# Editing a nanobody against a Marinitoga response regulator

The target was the response regulator containing a CheY-like receiver domain and an AraC-type DNA-binding domain, from Marinitoga.

Target sequence used: MPVTVLVVDDSKFDRIILKDMLENLGYMVVGEAENGKEAVKEYFKTMPDIVLMNLMMPVMNGIEAMTFILENDPSANIIVTSSSSEKKYVTEAIKNGAKDFLVIPIKEKKLIEAIENILSAK

Starting nanobody, numbered sequentially rather than by an antibody scheme: EVQLVESGGGTVQPGGSLRLSCEVSGTSFSNYLMGWDRQAPGKQRELVATIFDNGVIEYADSVKGRFAISRDKDKNTVYLEMNNLKPEDTAVYYCDVFLIDKASLGYYDSWGQGTQVTVSS

Here is the predicted structure of the unmutated complex.
């Protein structure tokens, strides 16, 4: 079974780019979401192996969505993405249970490394 | 079976106020989010407000400062106070509930039949 991925980002353009990258790498995008409410719903509907979660969404940021998911499923593998590399947000994401952090625009090599590190640690 | 009973819709003049209620019954699930969506004729359904069981609240930008969502956990009821209503707020308002069974990670996703809100001069 291919590795399944949920893509969460309020930017449709960024979701298209990331979905294309993931699918070309042999991953299966099983869902998309553009806000925190949709992200939570899509997570429990699709139960993906990996979540790529944009940190800086306008209504509900990625930290809040991630926290809710992890409270209900501590096994969730969430990689946070952001155009901002500020240490405050990276530190907060990791403290709240993110498995990794990727800077937008996401590099293919970095994406593969992040996913493989998470799945091999199991 | 989970049941949602919506009330409080109606017709008001611009600048008026309404309070919507949604009572949820038939559930023993403890981890959930509740909220309101709306749909105007010929338009896509849009998020209005959401409240999570941990107290986090989301509002659509178009309603921030005018609408307030709240919850009474004892009555299992969510409210939407709508103030300074505008003609563009005219829509069918839907209460929605997303429930998670933490043990099984099963979910229940349901919404009501809707209540009409009409803002007209």
């Amino acid at each position: 079974m291919p590795v399944t991925v949920l893509v969460v980002d309020d930017s449709k353009f960024d979701r298209i780019i990331l979905k294309d990258m993931l699918e070309n790498l042999g991953y299966m995008v099983v869902g998309e979401a553009e806000n925190g409410k949709e992200a939570v719903k899509e997570y429990f509907k699709t139960m993906p192996d990996i979540v790529l979660m944009n940190l800086m969404m306008p209504v509900m940021n990625g930290i809040e969505a991630m926290t809710f998911i992890l409270e209900n499923d501590p096994s969730a593998n969430i990689i946070v993405t952001s155009s901002s590399s500020e240490k405050k947000y990276v530190t907060e994401a990791i403290k709240n249970g993110a498995k990794d952090f990727l800077v937008i625009p996401i590099k293919e090599k970095k994406l593969i490394e992040a996913i493989e590190n998470i799945l091999s640690a199991k | 079976e989970v049941q949602l009973v919506e009330s409080g819709g109606g017709t008001v003049q611009p600048g008026g106020s309404l309070r919507l209620s949604c009572e949820v019954s038939g559930t023993s699930f403890s981890n959930y989010l509740m909220g309101w969506d709306r749909q105007a004729p010929g338009k896509q359904r849009e998020l209005v407000a959401t409240i999570f069981d941990n107290g986090v609240i989301e509002y659509a930008d178009s309603v921030k400062g005018r609408f307030a969502i709240s919850r009474d956990k004892d009555k299992n009821t969510v409210y939407l106070e709508m103030n300074n209503l505008k003609p563009e707020d005219t829509a069918v308002y839907y209460c929605d509930v997303f429930l998670i069974d933490k043990a099984s990670l099963g979910y229940y996703d349901s919404w009501g039949q809707g209540t009409q809100v009409t803002v007209s001069s």

Every structure described here, and every gain, loss or tie in binding, was computed rather than measured.

## L105I

The binder's Leu105, in CDR3, became isoleucine, which branches closer to the backbone. The leucine had no assignable partners, because the starting design could not be placed reliably on the target. The mutant was predicted to bind more weakly, so the starting design remained the parent. Its placement was also uncertain, leaving no contacts to explain the loss.

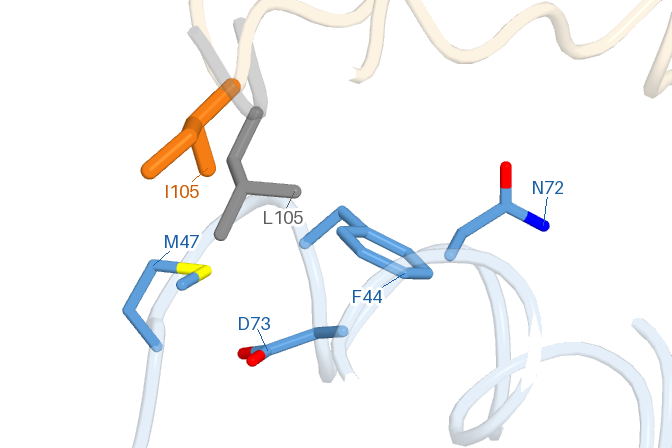
L105I near target Phe44, Met47, Asn72 and Asp73, with the old side chain in gray, the new one in orange and target residues in blue. In every panel, a dashed line is a polar contact in that particular model; some don't hold up in repeat predictions, and the text doesn't count them.

## F98Q

This edit exchanged the aromatic Phe98 of CDR3, whose contacts were unknown, for polar glutamine. It was predicted to diminish binding and was dropped. No dependable binding geometry emerged, so the role of the ring could not be read.

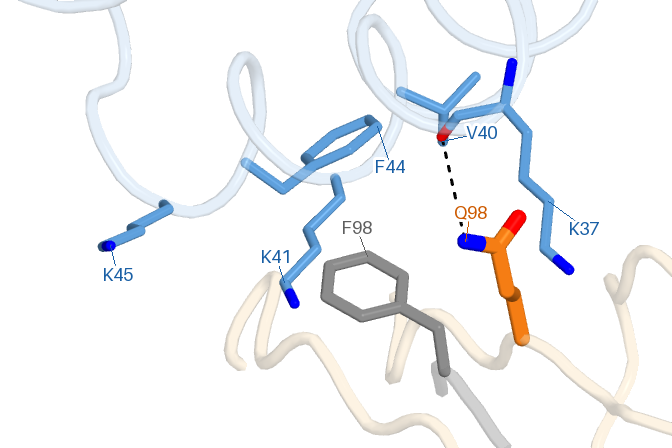
F98Q with target Lys37, Val40, Lys41, Phe44 and Lys45.

## D109W

Asp109 in CDR3, also without established partners, became tryptophan. Weaker binding was predicted, and the parent was kept. The edit removed a negative charge and added bulk, but the unsettled model could not show which mattered.

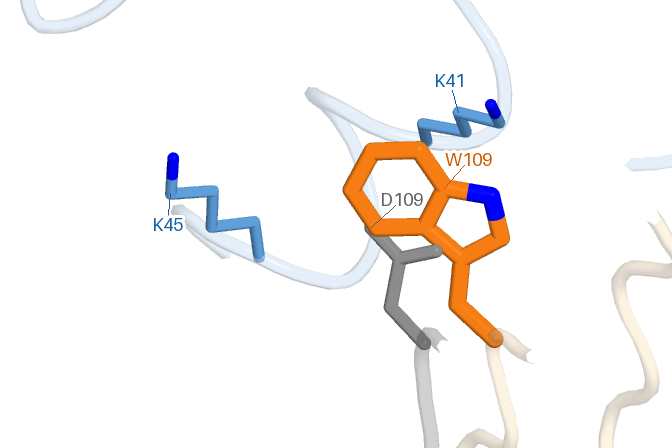
D109W beside target Lys41 and Lys45.

## Y107L

Leucine replaced Tyr107, another CDR3 residue whose position against the target was undefined. This mutant was predicted to bind more weakly and was set aside. It lacked the aromatic ring and its hydroxyl, but with the complex still uncertain, no lost interaction could be identified.

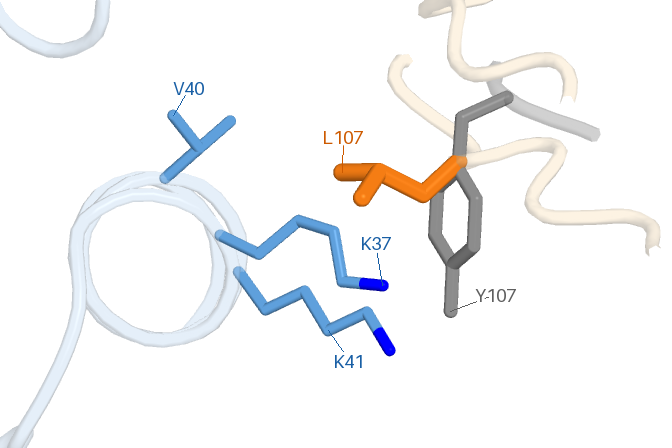
Y107L with target Lys37, Val40 and Lys41, the old binder superimposed on the new pose.

## D53L

In CDR2, the charged Asp53, with no known target contact, became hydrophobic leucine. The edit was predicted to diminish binding, so aspartate stayed. The mutant's orientation was too doubtful to suggest a cause.

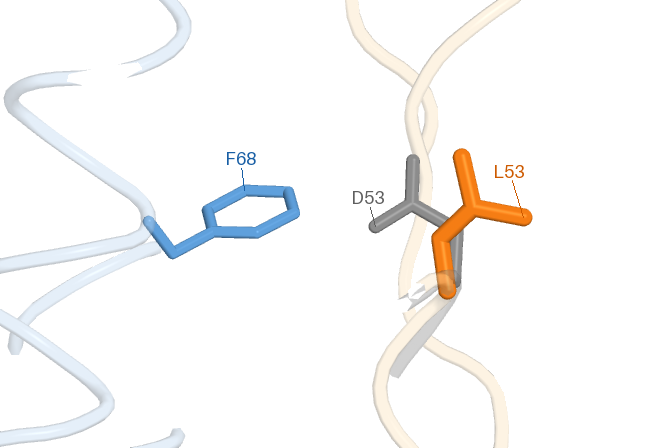
D53L near target Phe68.

## L105F

Leu105 of CDR3, still without defined neighbours on the target, was changed to the larger, flatter phenylalanine. The prediction was for weaker binding, and leucine was retained. As with isoleucine, there was no trustworthy interface to interpret.

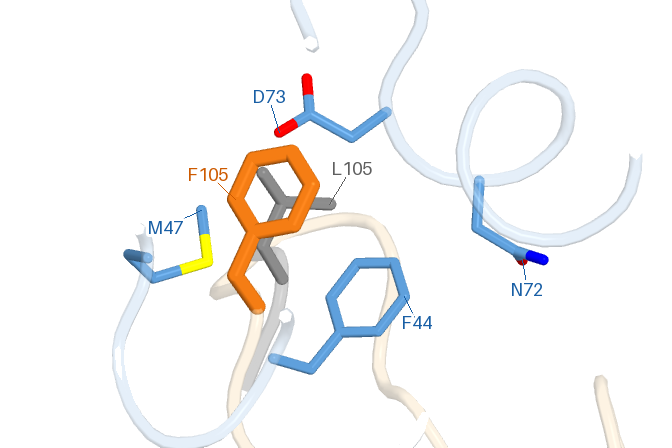
L105F with target Phe44, Met47, Asn72 and Asp73.

## D96E

Asp96, at the base of CDR3, had no assignable contacts in the parent. Glutamate kept its charge and lengthened it by one methylene group. The mutant was predicted to bind more tightly and became the parent.

The nanobody now took up a well-defined position, in which Glu96 formed salt bridges with target Lys37 and Lys41 and lay against Lys41. These lysines sat about a turn apart on one helix, presenting a positive patch suited to a carboxylate. The extra reach probably let the acid fit that patch more comfortably.

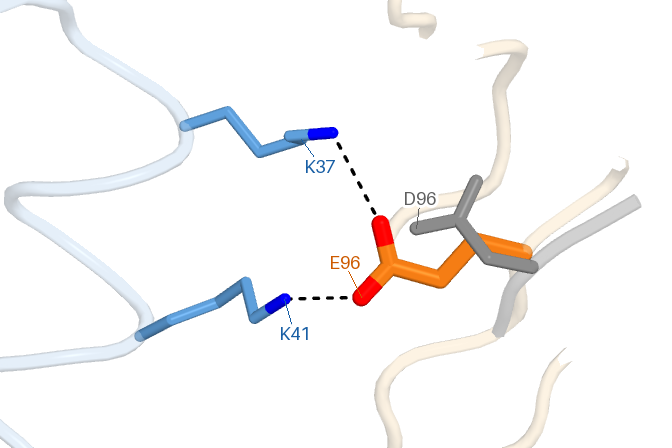
D96E with target Lys37 and Lys41.

## I100V on the D96E parent

Ile100 in CDR3 rested against target Phe44, Phe68 and Asn72, and valine shortened it by one carbon. Predicted binding was essentially unchanged, and the edit was not adopted.

Val100 kept Phe44 and Asn72 but lost Phe68. Binder Phe98 gained contact with target Val40 while binder Phe52 gave it up. Also gone were the hydrogen bond from binder Asn54 to target Glu71 and the contact of binder Glu58 with target Gly36. The interface seemed to rearrange without net benefit.

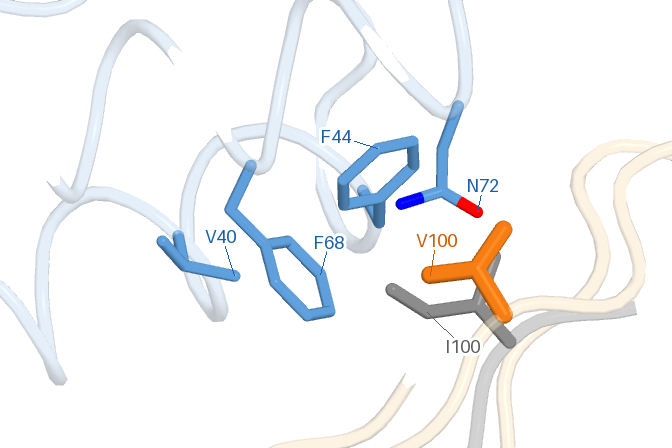
I100V among target Val40, Phe44, Phe68 and Asn72.

## I100L

The same Ile100, seated on target Phe44, Phe68 and Asn72, became its isomer leucine. This mutant was predicted to bind far more weakly and was discarded. It could no longer be positioned reliably on the target. Since size and hydrophobicity hardly changed, shape was the likely cause: isoleucine and valine both branch at the beta carbon, whereas leucine branches one carbon farther out.

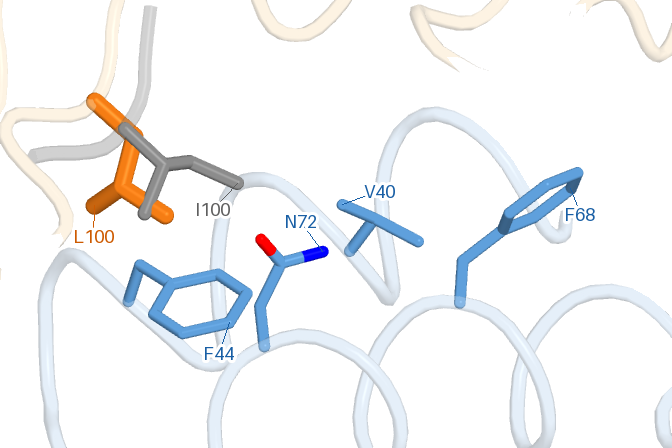
I100L among target Val40, Phe44, Phe68 and Asn72.

## K102N

Lys102 in CDR3, which hydrogen-bonded to the backbone of target Glu71 and leaned on Asn72, became the shorter, neutral asparagine. The edit made little difference to predicted binding, and lysine stayed. Asn102 only grazed target Asn72, while binder Glu58 picked up contact with target Asn35. Either the lysine's interactions were worth little, as is common for exposed hydrogen bonds, or the new contact offset their loss.

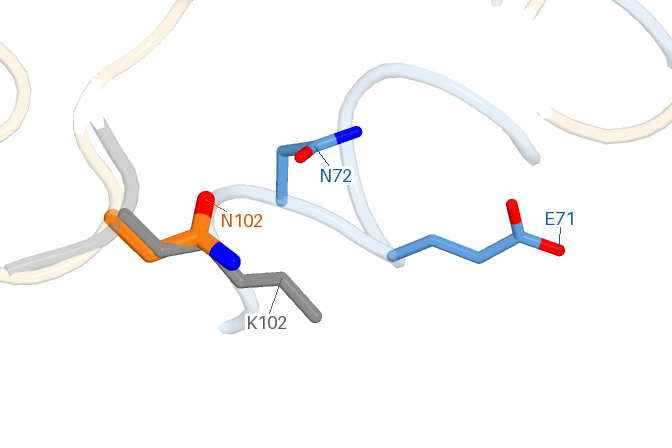
K102N beside target Glu71 and Asn72.

## N54Y

Tyrosine replaced Asn54, a CDR2 residue hydrogen-bonded to target Glu71. The edit was predicted to diminish binding and was left behind. Tyr54 lay against target Phe68, but the hydrogen bond disappeared, as did the contact between binder Glu58 and target Gly36. Aromatic packing apparently did not repay the loss of a small polar side chain.

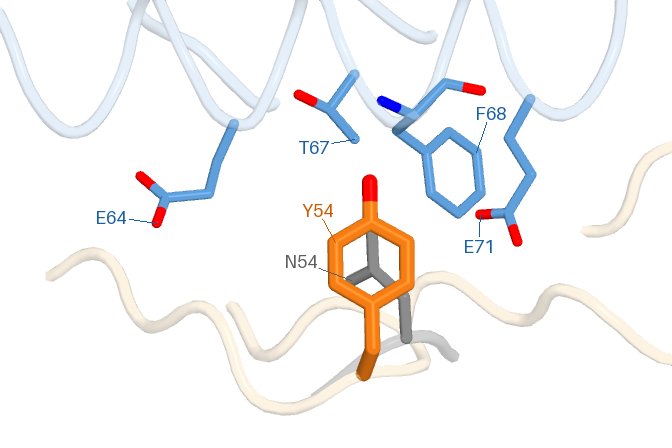
N54Y with target Glu64, Thr67, Phe68 and Glu71.

## Y59D

The binder's Tyr59, in CDR2, only brushed the target's Val59 before it was changed to aspartate. The mutant was predicted to bind about as well as the parent, which was kept. Asp59 made no consistent target contact, and binder Glu58 gained one with target Asn35. Tolerance of so large a chemical change suggested that this position lay at the margin of the interface.

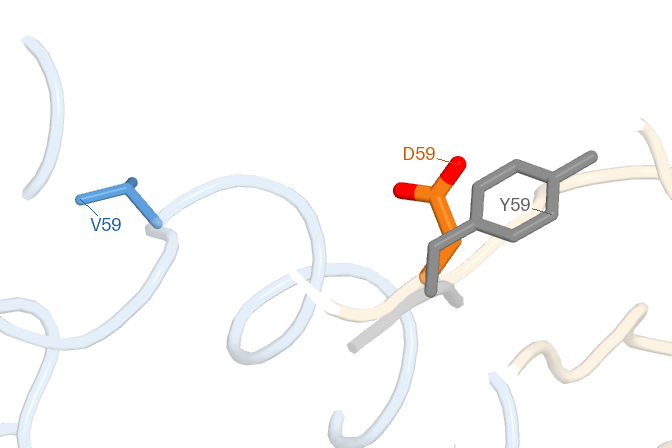
Y59D near target Val59.

## V56Y

Val56 in CDR2, which touched target Met60 and Glu64, was enlarged to tyrosine. The edit was predicted to boost binding and joined D96E in the parent.

Tyr56 kept both neighbours, extended onto target Asn61, and hydrogen-bonded to that residue's backbone and side chain. A broad ring with a polar tip plausibly suited this mixed surface. Changes elsewhere may have contributed: binder Leu33 met target Phe68, and binder Asn54 switched its hydrogen bond from target Glu71 to Glu64. There were possible costs too, as binder Phe52 left target Val40 and the binder's framework Asp37 came near the similarly charged target Glu38.

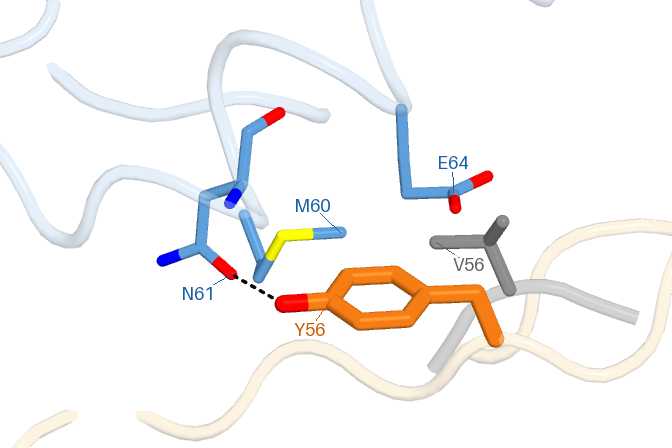
V56Y with target Met60, Asn61 and Glu64.

## E96D

This edit returned Glu96 of CDR3 to aspartate, shortening the side chain that bridged target Lys37 and Lys41 and lay along Lys41. The mutant was predicted to bind far more weakly, so glutamate was retained.

Asp96 still formed the salt bridges, and binder Asp37 was no longer close to target Glu38, but the packing against Lys41 was gone. Together with D96E, this suggested that length and fit mattered beyond charge. A salt bridge can be present in two models without being equally favourable in both.

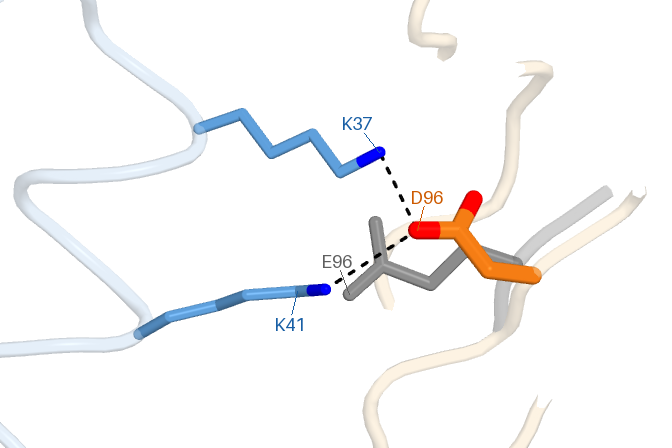
E96D with target Lys37 and Lys41.

## L105Y

Leu105 of CDR3, which in this parent contacted target Met47 and Asp73, became tyrosine. The change was predicted to diminish binding and was not kept. Tyr105 held on to Asp73 but lost Met47, so leucine may have fitted the methionine's nonpolar side chain better. A preference for its shape would also agree with the isoleucine and phenylalanine results, although those lacked reliable structures.

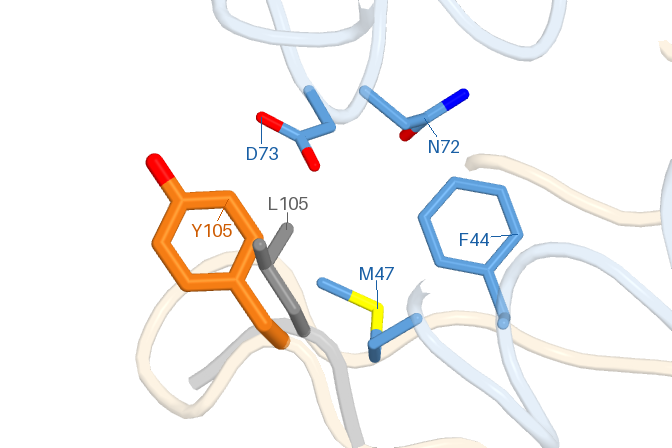
L105Y with target Phe44, Met47, Asn72 and Asp73.

## I100V on the D96E and V56Y parent

Ile100 of CDR3, still against target Phe44, Phe68 and Asn72, was again trimmed to valine. The mutant was predicted to bind more tightly and became the parent.

This time Val100 preserved all those contacts, including Phe68, and binder Phe52 gained packing against target Glu64. Only V56Y distinguished this background from the one in which valine had been neutral. Tyr56 may therefore have shifted the nanobody enough for the smaller beta-branched residue to fit well, an example of one edit's value depending on another.

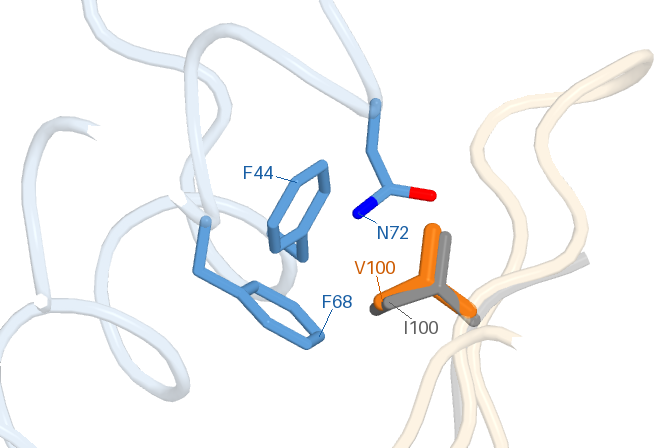
I100V with target Phe44, Phe68 and Asn72.

## Y107W

Tyr107 in CDR3, lying against target Phe44 and Lys45, was replaced by tryptophan. Predicted binding stayed about level, and tyrosine remained. Trp107 had the same partners, while binder Phe52 gained target Ala65 and binder Leu105 lost target Met47. Either aromatic ring seemed able to cover this surface, whereas leucine had been unfavourable in the starting design.

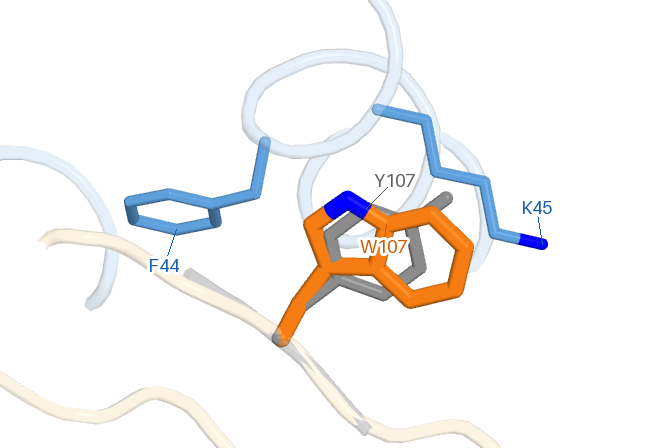
Y107W beside target Phe44 and Lys45.

## N54F

Asn54 of CDR2, now hydrogen-bonded to target Glu64, became phenylalanine. The edit was predicted to diminish binding sharply and was rejected.

Phe54 touched target Glu64, Thr67 and Phe68 but could not supply the hydrogen bond. Binder Tyr56 also lost its hydrogen bond to the side chain of target Asn61, and binder Leu47 and Phe52 lost contact with target Asn35 and Glu64, respectively. As with tyrosine, a bulky ring here probably gained local packing at the expense of polar bonding and the surrounding fit.

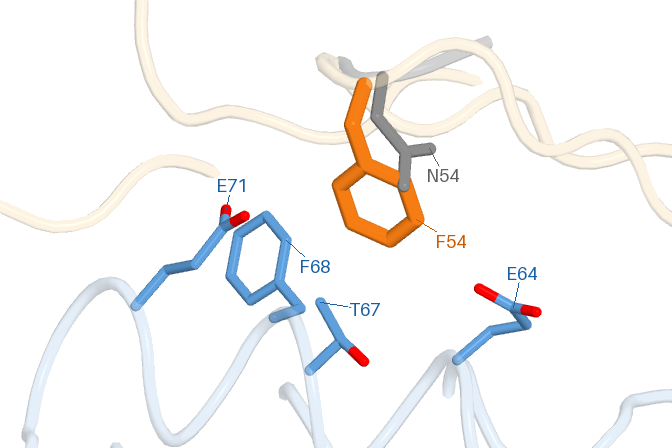
N54F with target Glu64, Thr67, Phe68 and Glu71.

## V56Y, D96E and I100V together

The best design carried V56Y, D96E and I100V. It was predicted to bind far more tightly than the starting nanobody, with a confidently modelled interface.

Final sequence: EVQLVESGGGTVQPGGSLRLSCEVSGTSFSNYLMGWDRQAPGKQRELVATIFDNGYIEYADSVKGRFAISRDKDKNTVYLEMNNLKPEDTAVYYCEVFLVDKASLGYYDSWGQGTQVTVSS

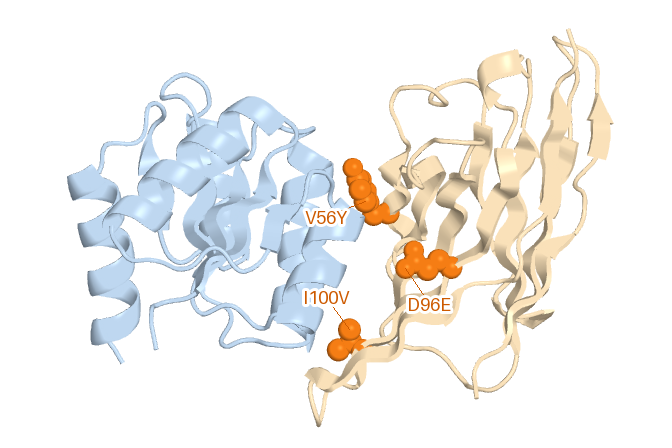
The whole final complex, with the target in pale blue, the binder in pale orange and the side chains changed by V56Y, D96E and I100V as orange spheres.

## What this target wanted from a binder

The predictions favoured acidic side chains facing the target's helical Lys37, Lys41 and Lys45. The clearest case was binder position 96, where glutamate outperformed aspartate in both backgrounds. In the final model, binder Asp37 also paired with target Lys37, and binder Asp109 with target Lys41 and Lys45.

The hydrophobic patch of target Val40, Phe44 and Phe68 was covered by binder Leu33, Phe52, Phe98, Val100 and Tyr107. Here the predictions favoured a beta-branched residue at 100, preferably valine once Tyr56 was present, and aromatic rings at 98 and 107. Leucine was preferred at binder position 105, beside target Met47.

Around target Asn61 and Glu64, they favoured hydrogen-bonding side chains in CDR2: tyrosine at 56 and the small asparagine at 54. Binder Glu58 added hydrogen bonds to target Asn61 and the backbone of Gly36 and Lys37, although no edit tested it. Binder positions 59 and 102 tolerated the replacements tried.

The edits most strongly disfavoured by the predictions were aspartate at 96, leucine at 100 and phenylalanine at 54, where tyrosine was also unfavourable. F98Q, Y107L, D109W and D53L were disfavoured as well, but only in a background with no reliable structure to show why.